# Setting a nanobody against an acidic, greasy patch on a GAF domain

How does a small binder hold a surface that is greasy in one spot and negatively charged in the next? The target is a GAF domain-containing protein from Halobacteriales, and its site poses this problem. Pro61, Leu62 and Phe105 offer hydrophobic surface, which favors side chains that shed water. Close by, Glu67, Glu73 and Glu103 carry negative charge and call for positive or hydrogen-bonding partners. His92 adds an aromatic ring, and Gly106 has no side chain at all.

The binder is a nanobody, a single antibody domain that reaches its target mainly through three loops. All structures and binding effects described here are model predictions, not laboratory results.

Target sequence: MGPVAYRDQIYEIFADPNTEFETQIKQALDLGTEYLNLSVGFFTRITDGTQKILHATGDHPLIQPGESCPLDEAYCRRTIAIDSQLAIEDAHASTEIPDTAIETFGLGAYIGAKVIVGGEVYGTACFADTEPREDPFVDAERFFVELIADSVGKPSNGGATNENSHSTKSG

Starting nanobody sequence: QVQLQESGGGLVQAGGSLRLSCAASGNSIGTISMGWYRQAPGKEREFVAAIARNGRTKYADSVKGRFTISRDNAKNTVYLQMNSLKPEDTAVYYCASISKKYWGQGTQVTVSS

Residues are numbered sequentially along each chain shown. In the starting model, the nanobody's Ile32 and Ser33 (first loop) meet Glu103, and Ser33 also meets Thr104. In the second loop, Ala52 lies against Leu62, Arg53 pairs with Glu103, and Lys58 pairs with Glu67. Ile98 and Ser99 (third loop) cover Pro61, Phe105 and Gly106, and Phe47 of the framework adds contact with Pro61. This design is the first template, and each step edits the template of the moment.

## Ile32 to Asn, Lys58 to Phe and Ser99 to Gln

What if one residue in each binding loop changes at once: Ile32 to Asn, Lys58 to Phe and Ser99 to Gln? The set is expected to hurt badly, so the template stays as it is. Before the edits, Ile32 touches Glu103, Lys58 forms a salt bridge with Glu67, and Ser99 rests on Gly106. Afterwards the model cannot place the binder reliably. Phe58 has no charge to offer Glu67, which may contribute, but the three edits cannot be separated here.

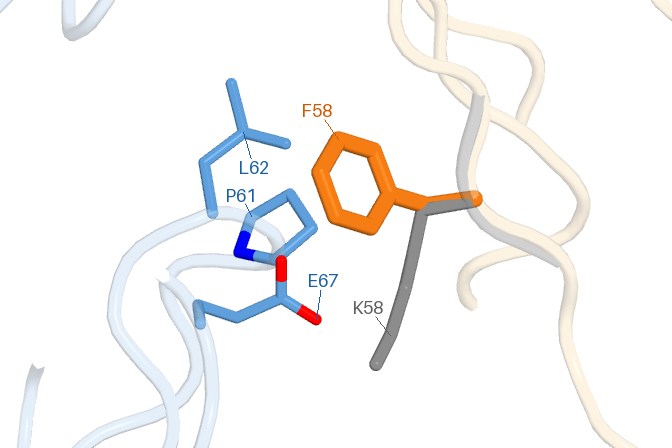
Lys58 to Phe, laid onto the template's pose, with the target's Pro61, Leu62 and Glu67. Dashes in these pictures mark polar contacts in a single prediction; some don't hold up in repeat predictions, and the text doesn't count them.

## Ala52 to Met

Ala52 sits in the second loop against the target's Leu62. Does a longer hydrophobic side chain, Met, suit the spot? The predicted effect is strongly negative, and Ala52 stays. Alanine's contact with Leu62 gives way to a pose the model does not trust. Met is as greasy as the site could ask for, so size is the likelier problem: there may be no room for it.

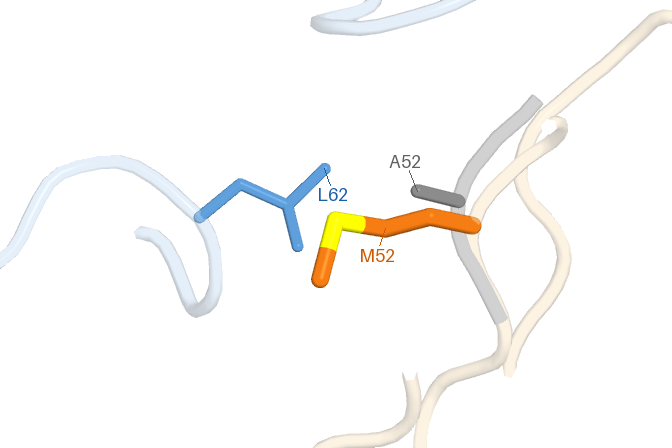
Ala52 to Met, with the target's Leu62.

## Ile32 to Asn

What does Ile32 to Asn do as the only edit? It is expected to hurt, again by a wide margin, and the template keeps Ile32. The isoleucine lies against Glu103 in the first loop; with Asn, no dependable placement remains. The likely loss is hydrophobic bulk, which the smaller, polar Asn does not replace.

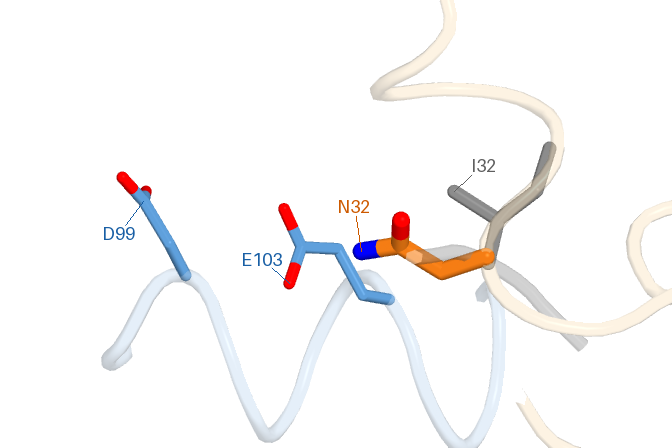
Ile32 to Asn, laid onto the template's pose, with the target's Asp99 and Glu103.

## Gly30 to Ser

Gly30 is in the first loop and has no steady contact with the target. Can Ser be swapped in freely? The predicted effect is negative, plainly though not drastically, so Gly30 remains. Ser30 makes no steady contact either, but Ile98, over in the third loop, loses Pro61 and Phe105. The contacts do not show how an edit at position 30 leads to that loss.

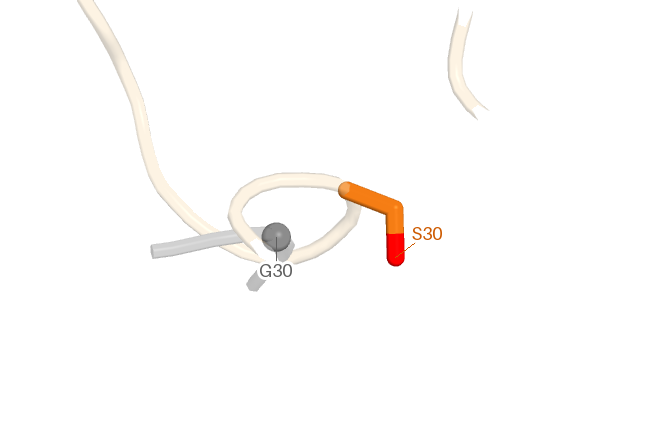
Gly30 to Ser; no target residue is close enough to be drawn.

## Ser33 to Gly, Asn54 to His and Ile98 to Leu

How does the template take Ser33 to Gly, Asn54 to His and Ile98 to Leu together? Poorly: the set is expected to hurt a great deal and is not kept. In the template, Ser33 pairs backbone to backbone with Glu103, and its side chain hydrogen-bonds to the backbone of Thr104. Asn54 only grazes Glu73, while Ile98 covers Pro61 and Phe105. None of this survives in a pose worth trusting. Gly has no hydroxyl with which to keep the Thr104 bond, a plausible part of the loss, though the edits are not isolated.

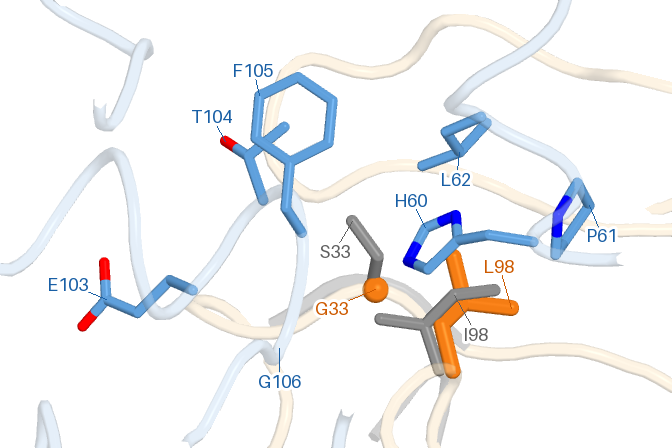
Ser33 to Gly and Ile98 to Leu, laid onto the template's pose, with target residues including Pro61, Glu103, Thr104 and Phe105.

## Ser99 to Thr

Thr is Ser with one extra methyl group. Does Ser99 in the third loop tolerate that? The prediction says no: the effect is strongly negative, and Ser99 stays. Serine rests on Gly106, and with Thr the model loses its confident placement. Since the hydroxyl is still there, the added bulk is the natural suspect.

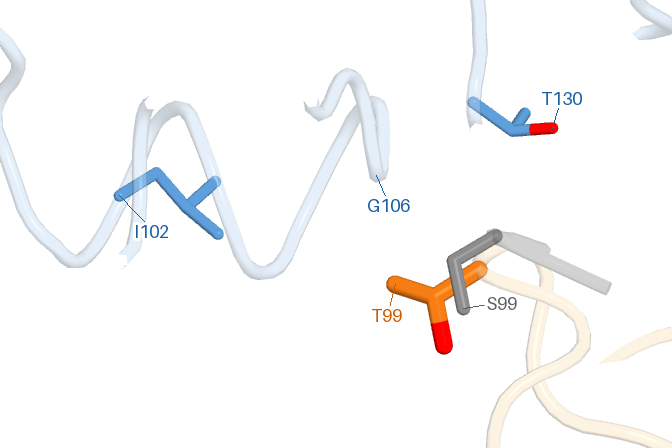
Ser99 to Thr, with the target's Ile102, Gly106 and Thr130.

## Ser33 to Met, Arg56 to Val and Ile98 to Tyr

What follows from Ser33 to Met, Arg56 to Val and Ile98 to Tyr in one step? A large predicted loss, which leaves the template unchanged. Ser33's hydrogen bonds to Glu103 and Thr104 and Ile98's cover over Pro61 and Phe105 are no longer reliably modelled; Arg56 was only brushing Ser68. Met33 cannot replace the serine's side-chain hydrogen bond, but the blame may be shared among all three edits.

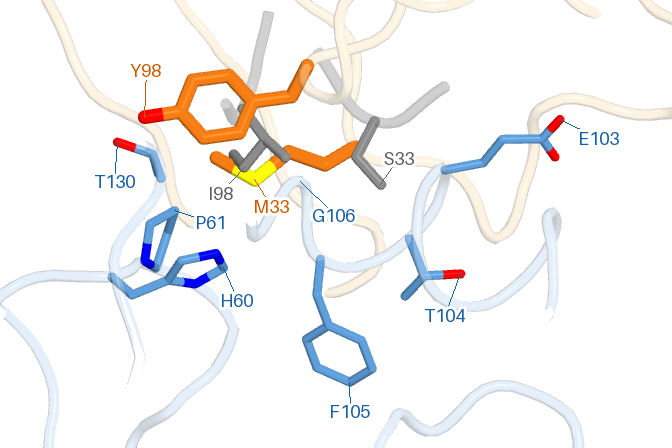
Ser33 to Met and Ile98 to Tyr, with target residues including Pro61, Glu103, Thr104 and Phe105.

## Ser33 to Tyr

Tyr also carries a hydroxyl, so can it stand in for Ser33? It is expected to hurt severely, and Ser33 is retained. The paired backbones at Glu103 and the side-chain bond to Thr104 give way to an unreliable pose. A hydroxyl at the end of a large aromatic ring is probably no substitute for one on a small side chain.

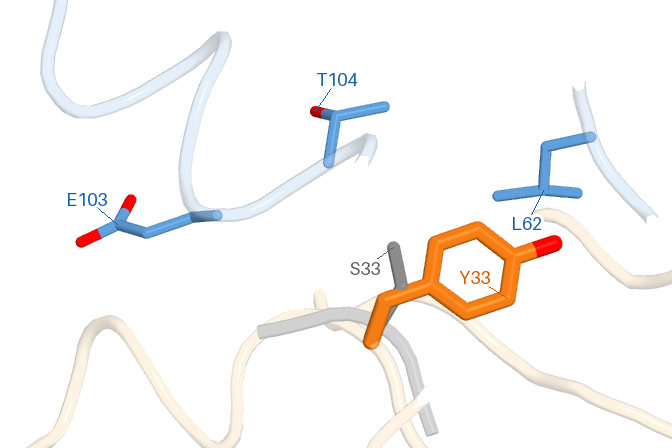
Ser33 to Tyr, laid onto the template's pose, with the target's Leu62, Glu103 and Thr104.

## Gly30 to Ser, Thr31 to Asn and Lys101 to Arg

Here Gly30 to Ser returns, joined by Thr31 to Asn in the first loop and Lys101 to Arg in the third. Does the company change the result? It does: this set is expected to help, and all three edits enter the template. Position 30 still has no steady contact, and position 31 still only grazes Glu103. The visible change is at 101, where Lys reaches nothing steadily but Arg lies against His92. Arginine's broad, flat, charged end may suit an aromatic ring, although this step alone cannot assign the credit.

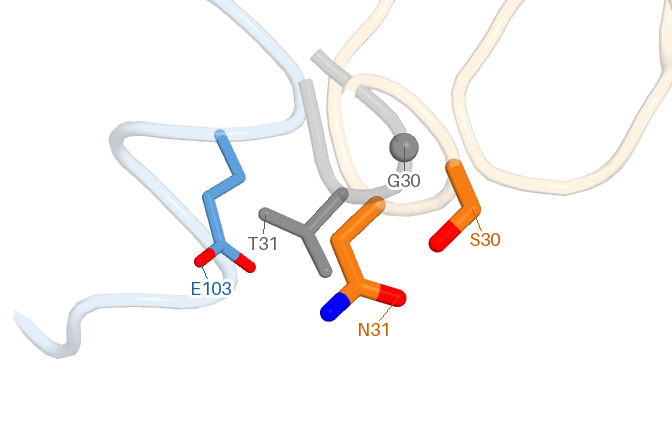
Gly30 to Ser and Thr31 to Asn, with the target's Glu103.

## Ile32 to Met, Ala50 to Leu and Ala52 to Glu

Can the template absorb Ile32 to Met, Ala50 to Leu and Ala52 to Glu? The predicted effect is negative, and large, so none is kept. Yet the contacts mostly persist. Met32 touches Glu103 more lightly than Ile32 does, Leu50 keeps Pro61 and adds Leu62, and Glu52 still meets Leu62. More contact is evidently not enough. Placing a charged Glu against greasy Leu62 is one plausible cost, but the edits are not separated.

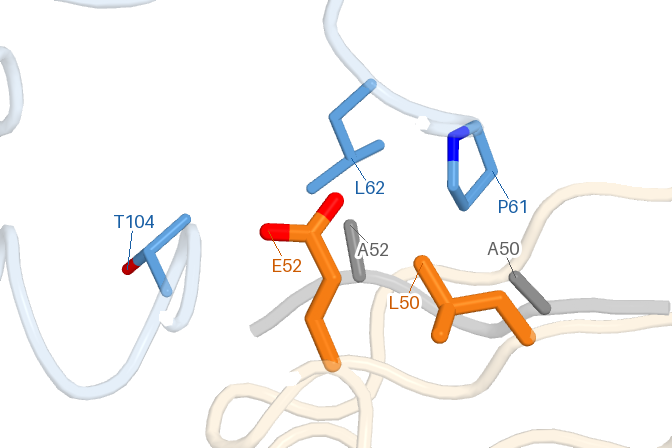
Ala50 to Leu and Ala52 to Glu, with the target's Pro61, Leu62 and Thr104.

## Arg101 to Thr

What if the template's new Arg101 becomes Thr? This is expected to hurt badly, and Arg101 stays. Arg101's contact with His92 disappears, and Thr101 finds no steady partner. Elsewhere, the side chain of Arg56 gains a hydrogen bond to the backbone of Ser68, with no sign that it compensates. Thr is probably too short and lacks the charge.

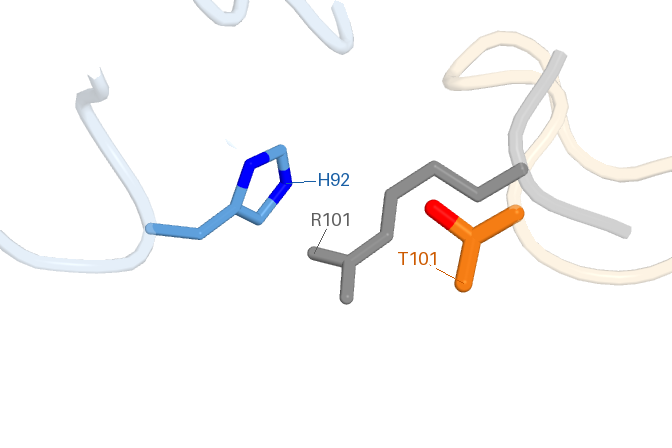
Arg101 to Thr, with the target's His92.

## Arg101 to Gly

And if position 101 loses its side chain altogether, as Gly? Again the predicted effect is strongly negative, and the template holds. The contact with His92 goes, and so does a confident pose. Gly has nothing to reach the histidine with, and its flexibility may also loosen the loop.

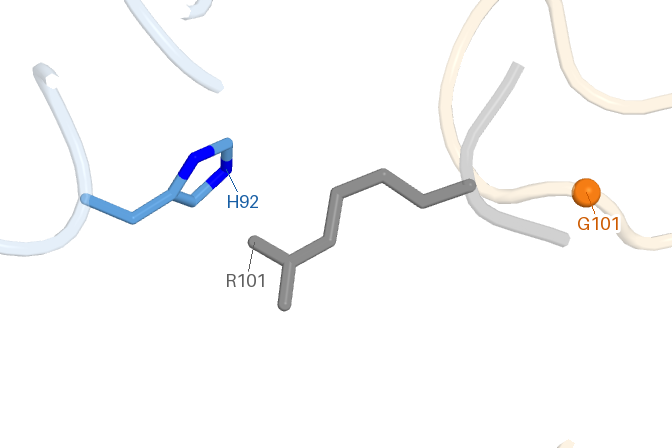
Arg101 to Gly, with the target's His92.

## Ser99 to Asn

Does Ser99 accept Asn, which is polar but larger? It is not expected to: the predicted harm is large, and Ser99 remains. The contact with Gly106 is no longer placed with confidence. Asn keeps the polarity, so its extra size is again the simplest explanation.

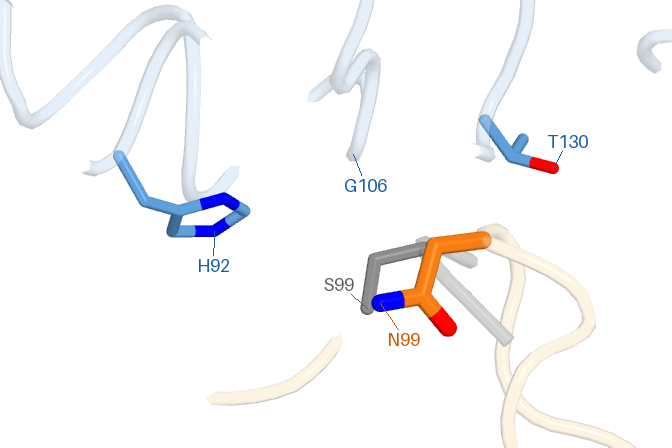
Ser99 to Asn, with the target's His92, Gly106 and Thr130.

## Ser99 to Asp

What about Asp, which brings a negative charge to position 99? The step is expected to hurt just as heavily and is dropped. This time the pose holds: Asp99 still touches Gly106, and Arg56 gains a side-chain hydrogen bond to the backbone of Ser68, while Lys58 loses some of its contact with Glu67. Asp is bulkier than Ser, and its charge gains no positive partner on the target.

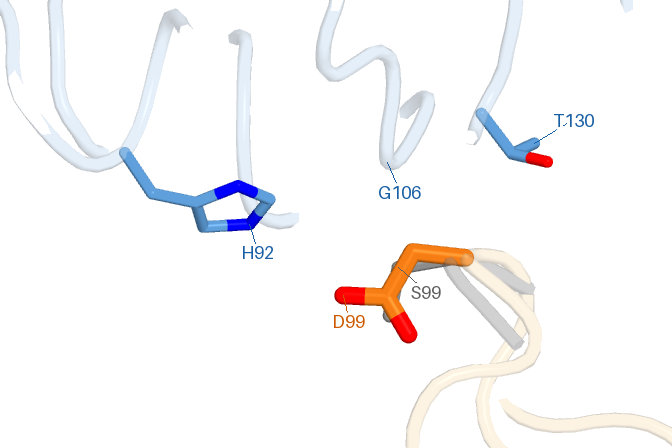
Ser99 to Asp, with the target's His92, Gly106 and Thr130.

## Arg101 to Lys

Lys keeps the positive charge of Arg101. Is charge all that matters here? Apparently not, since the predicted effect is strongly negative and Arg101 stays. Lys101 has no steady contact, whereas Arg101 lies against His92. The edit undoes just one member of the earlier trio, so that trio's predicted gain seems to depend on Arg101. The arginine's wider, flatter end is the likely difference.

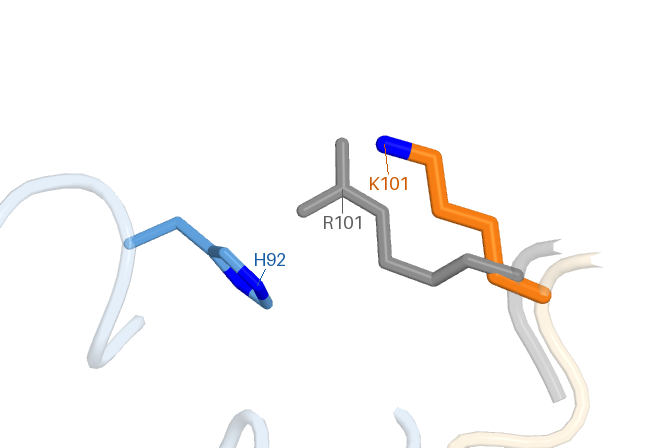
Arg101 to Lys, with the target's His92.

## Ser33 to Asn, Ala50 to Ser and Lys58 to Ser

Three polar replacements come next: Ser33 to Asn, Ala50 to Ser and Lys58 to Ser. How do they fare? They are expected to do great harm, and the template is unchanged. Ser33's bonds to Glu103 and Thr104, Ala50's contact with Pro61 and Lys58's salt bridge with Glu67 all lose their reliable placement. Ser58 cannot answer Glu67's charge, a likely contributor, though not one this step isolates.

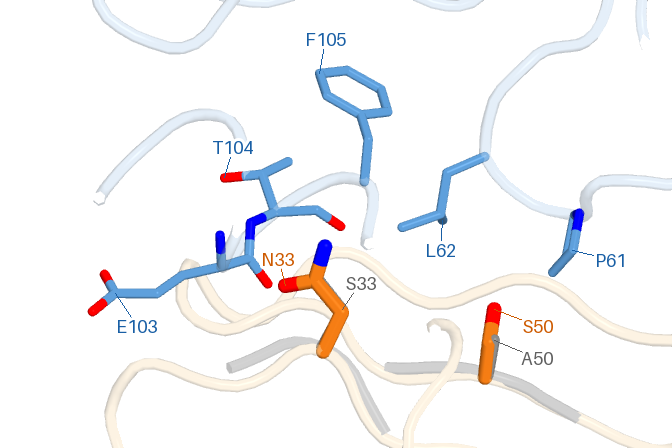
Ser33 to Asn and Ala50 to Ser, laid onto the template's pose, with target residues including Pro61, Leu62, Glu103 and Thr104.

## Gly55 to Asp

Gly55 lies in the second loop, without a steady target contact. What does Asp do there? It is expected to help, and the template takes it on. Asp55 has no steady contact either, and no other contact shifts, so the interface does not explain the gain.

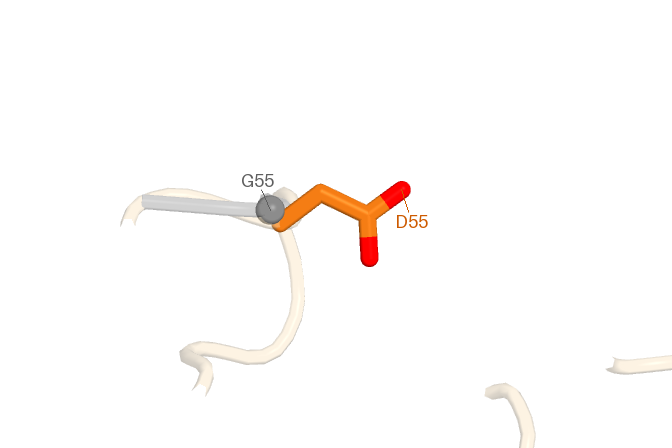
Gly55 to Asp; no target residue is close enough to be drawn.

## Asn54 to Met

What does its neighbor, Asn54, do as Met? The predicted effect is positive, and Met54 joins the template. It makes no steady contact itself, but the arginines around it move: Arg53 now touches Glu73, and Arg56 forms a salt bridge with it. In exchange, Ala50 loses Pro61, Ala52 loses Leu62, and Arg53 gives up some contact with Glu103. The new charge pairing may outweigh those losses, though how Met54 prompts it is unclear.

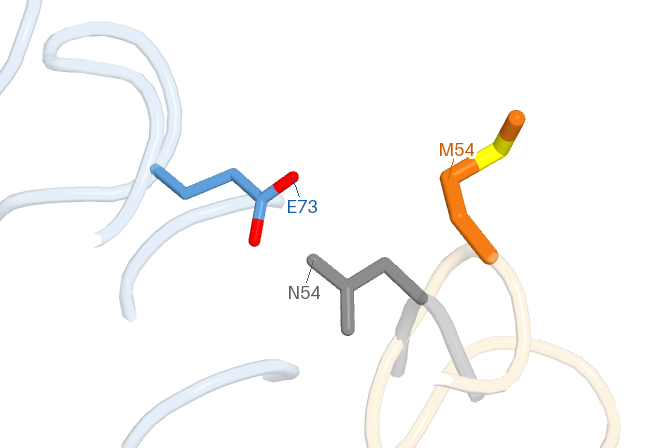
Asn54 to Met, with the target's Glu73.

The template now stands as the best design overall, predicted to bind far better than the starting one. It carries Ser30, Asn31, Met54, Asp55 and Arg101.

Final nanobody sequence: QVQLQESGGGLVQAGGSLRLSCAASGNSISNISMGWYRQAPGKEREFVAAIARMDRTKYADSVKGRFTISRDNAKNTVYLQMNSLKPEDTAVYYCASISKRYWGQGTQVTVSS

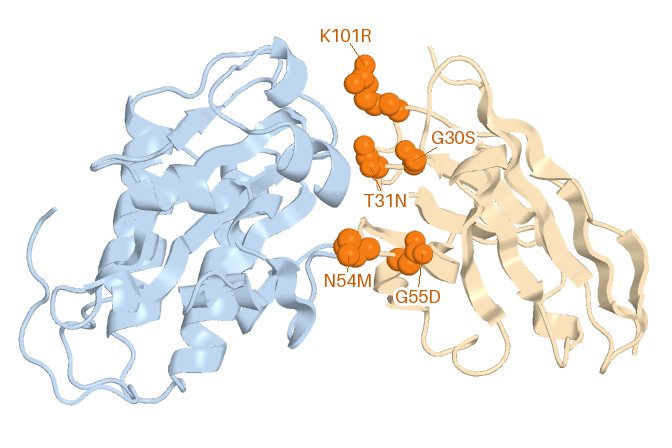
The whole final complex, with the target in pale blue, the binder in pale orange and the side chains that differ from the start as orange spheres.

## What this target wants from a binder

Which positions carry the modelled interface? In the first loop, the predictions favor a hydrophobic Ile32 beside Glu103 and a small, hydroxyl-bearing Ser33 bonded to Glu103 and Thr104. Asn32 and Tyr33 are each expected to hurt on their own; the other replacements there fail only in company.

In the second loop, positive charge answers the acids: Arg53 pairs with Glu103, Arg56 with Glu73 and Lys58 with Glu67. Both sets that remove Lys58's charge are predicted to do badly, but always alongside other edits. Position 52 favors small Ala, since Met alone is expected to hurt. Met54 and Asp55 are predicted to help without steady contacts of their own, so residues beside an interface deserve attention too.

In the third loop, Ile98 covers Pro61 and Phe105, and its replacements, never tested alone, fare poorly. Ser99 should stay small against Gly106, as Thr, Asn and Asp are each expected to hurt. Position 101 favors Arg, which meets His92 where Lys, Thr and Gly do not.

What should be avoided? The predictions argue against bulk at positions 52 and 99, against giving up Arg101, and against trusting contacts alone: some edits keep or add them and are still expected to hurt. Gly30 to Ser is a caution of another kind, predicted to hurt by itself yet part of a set predicted to help.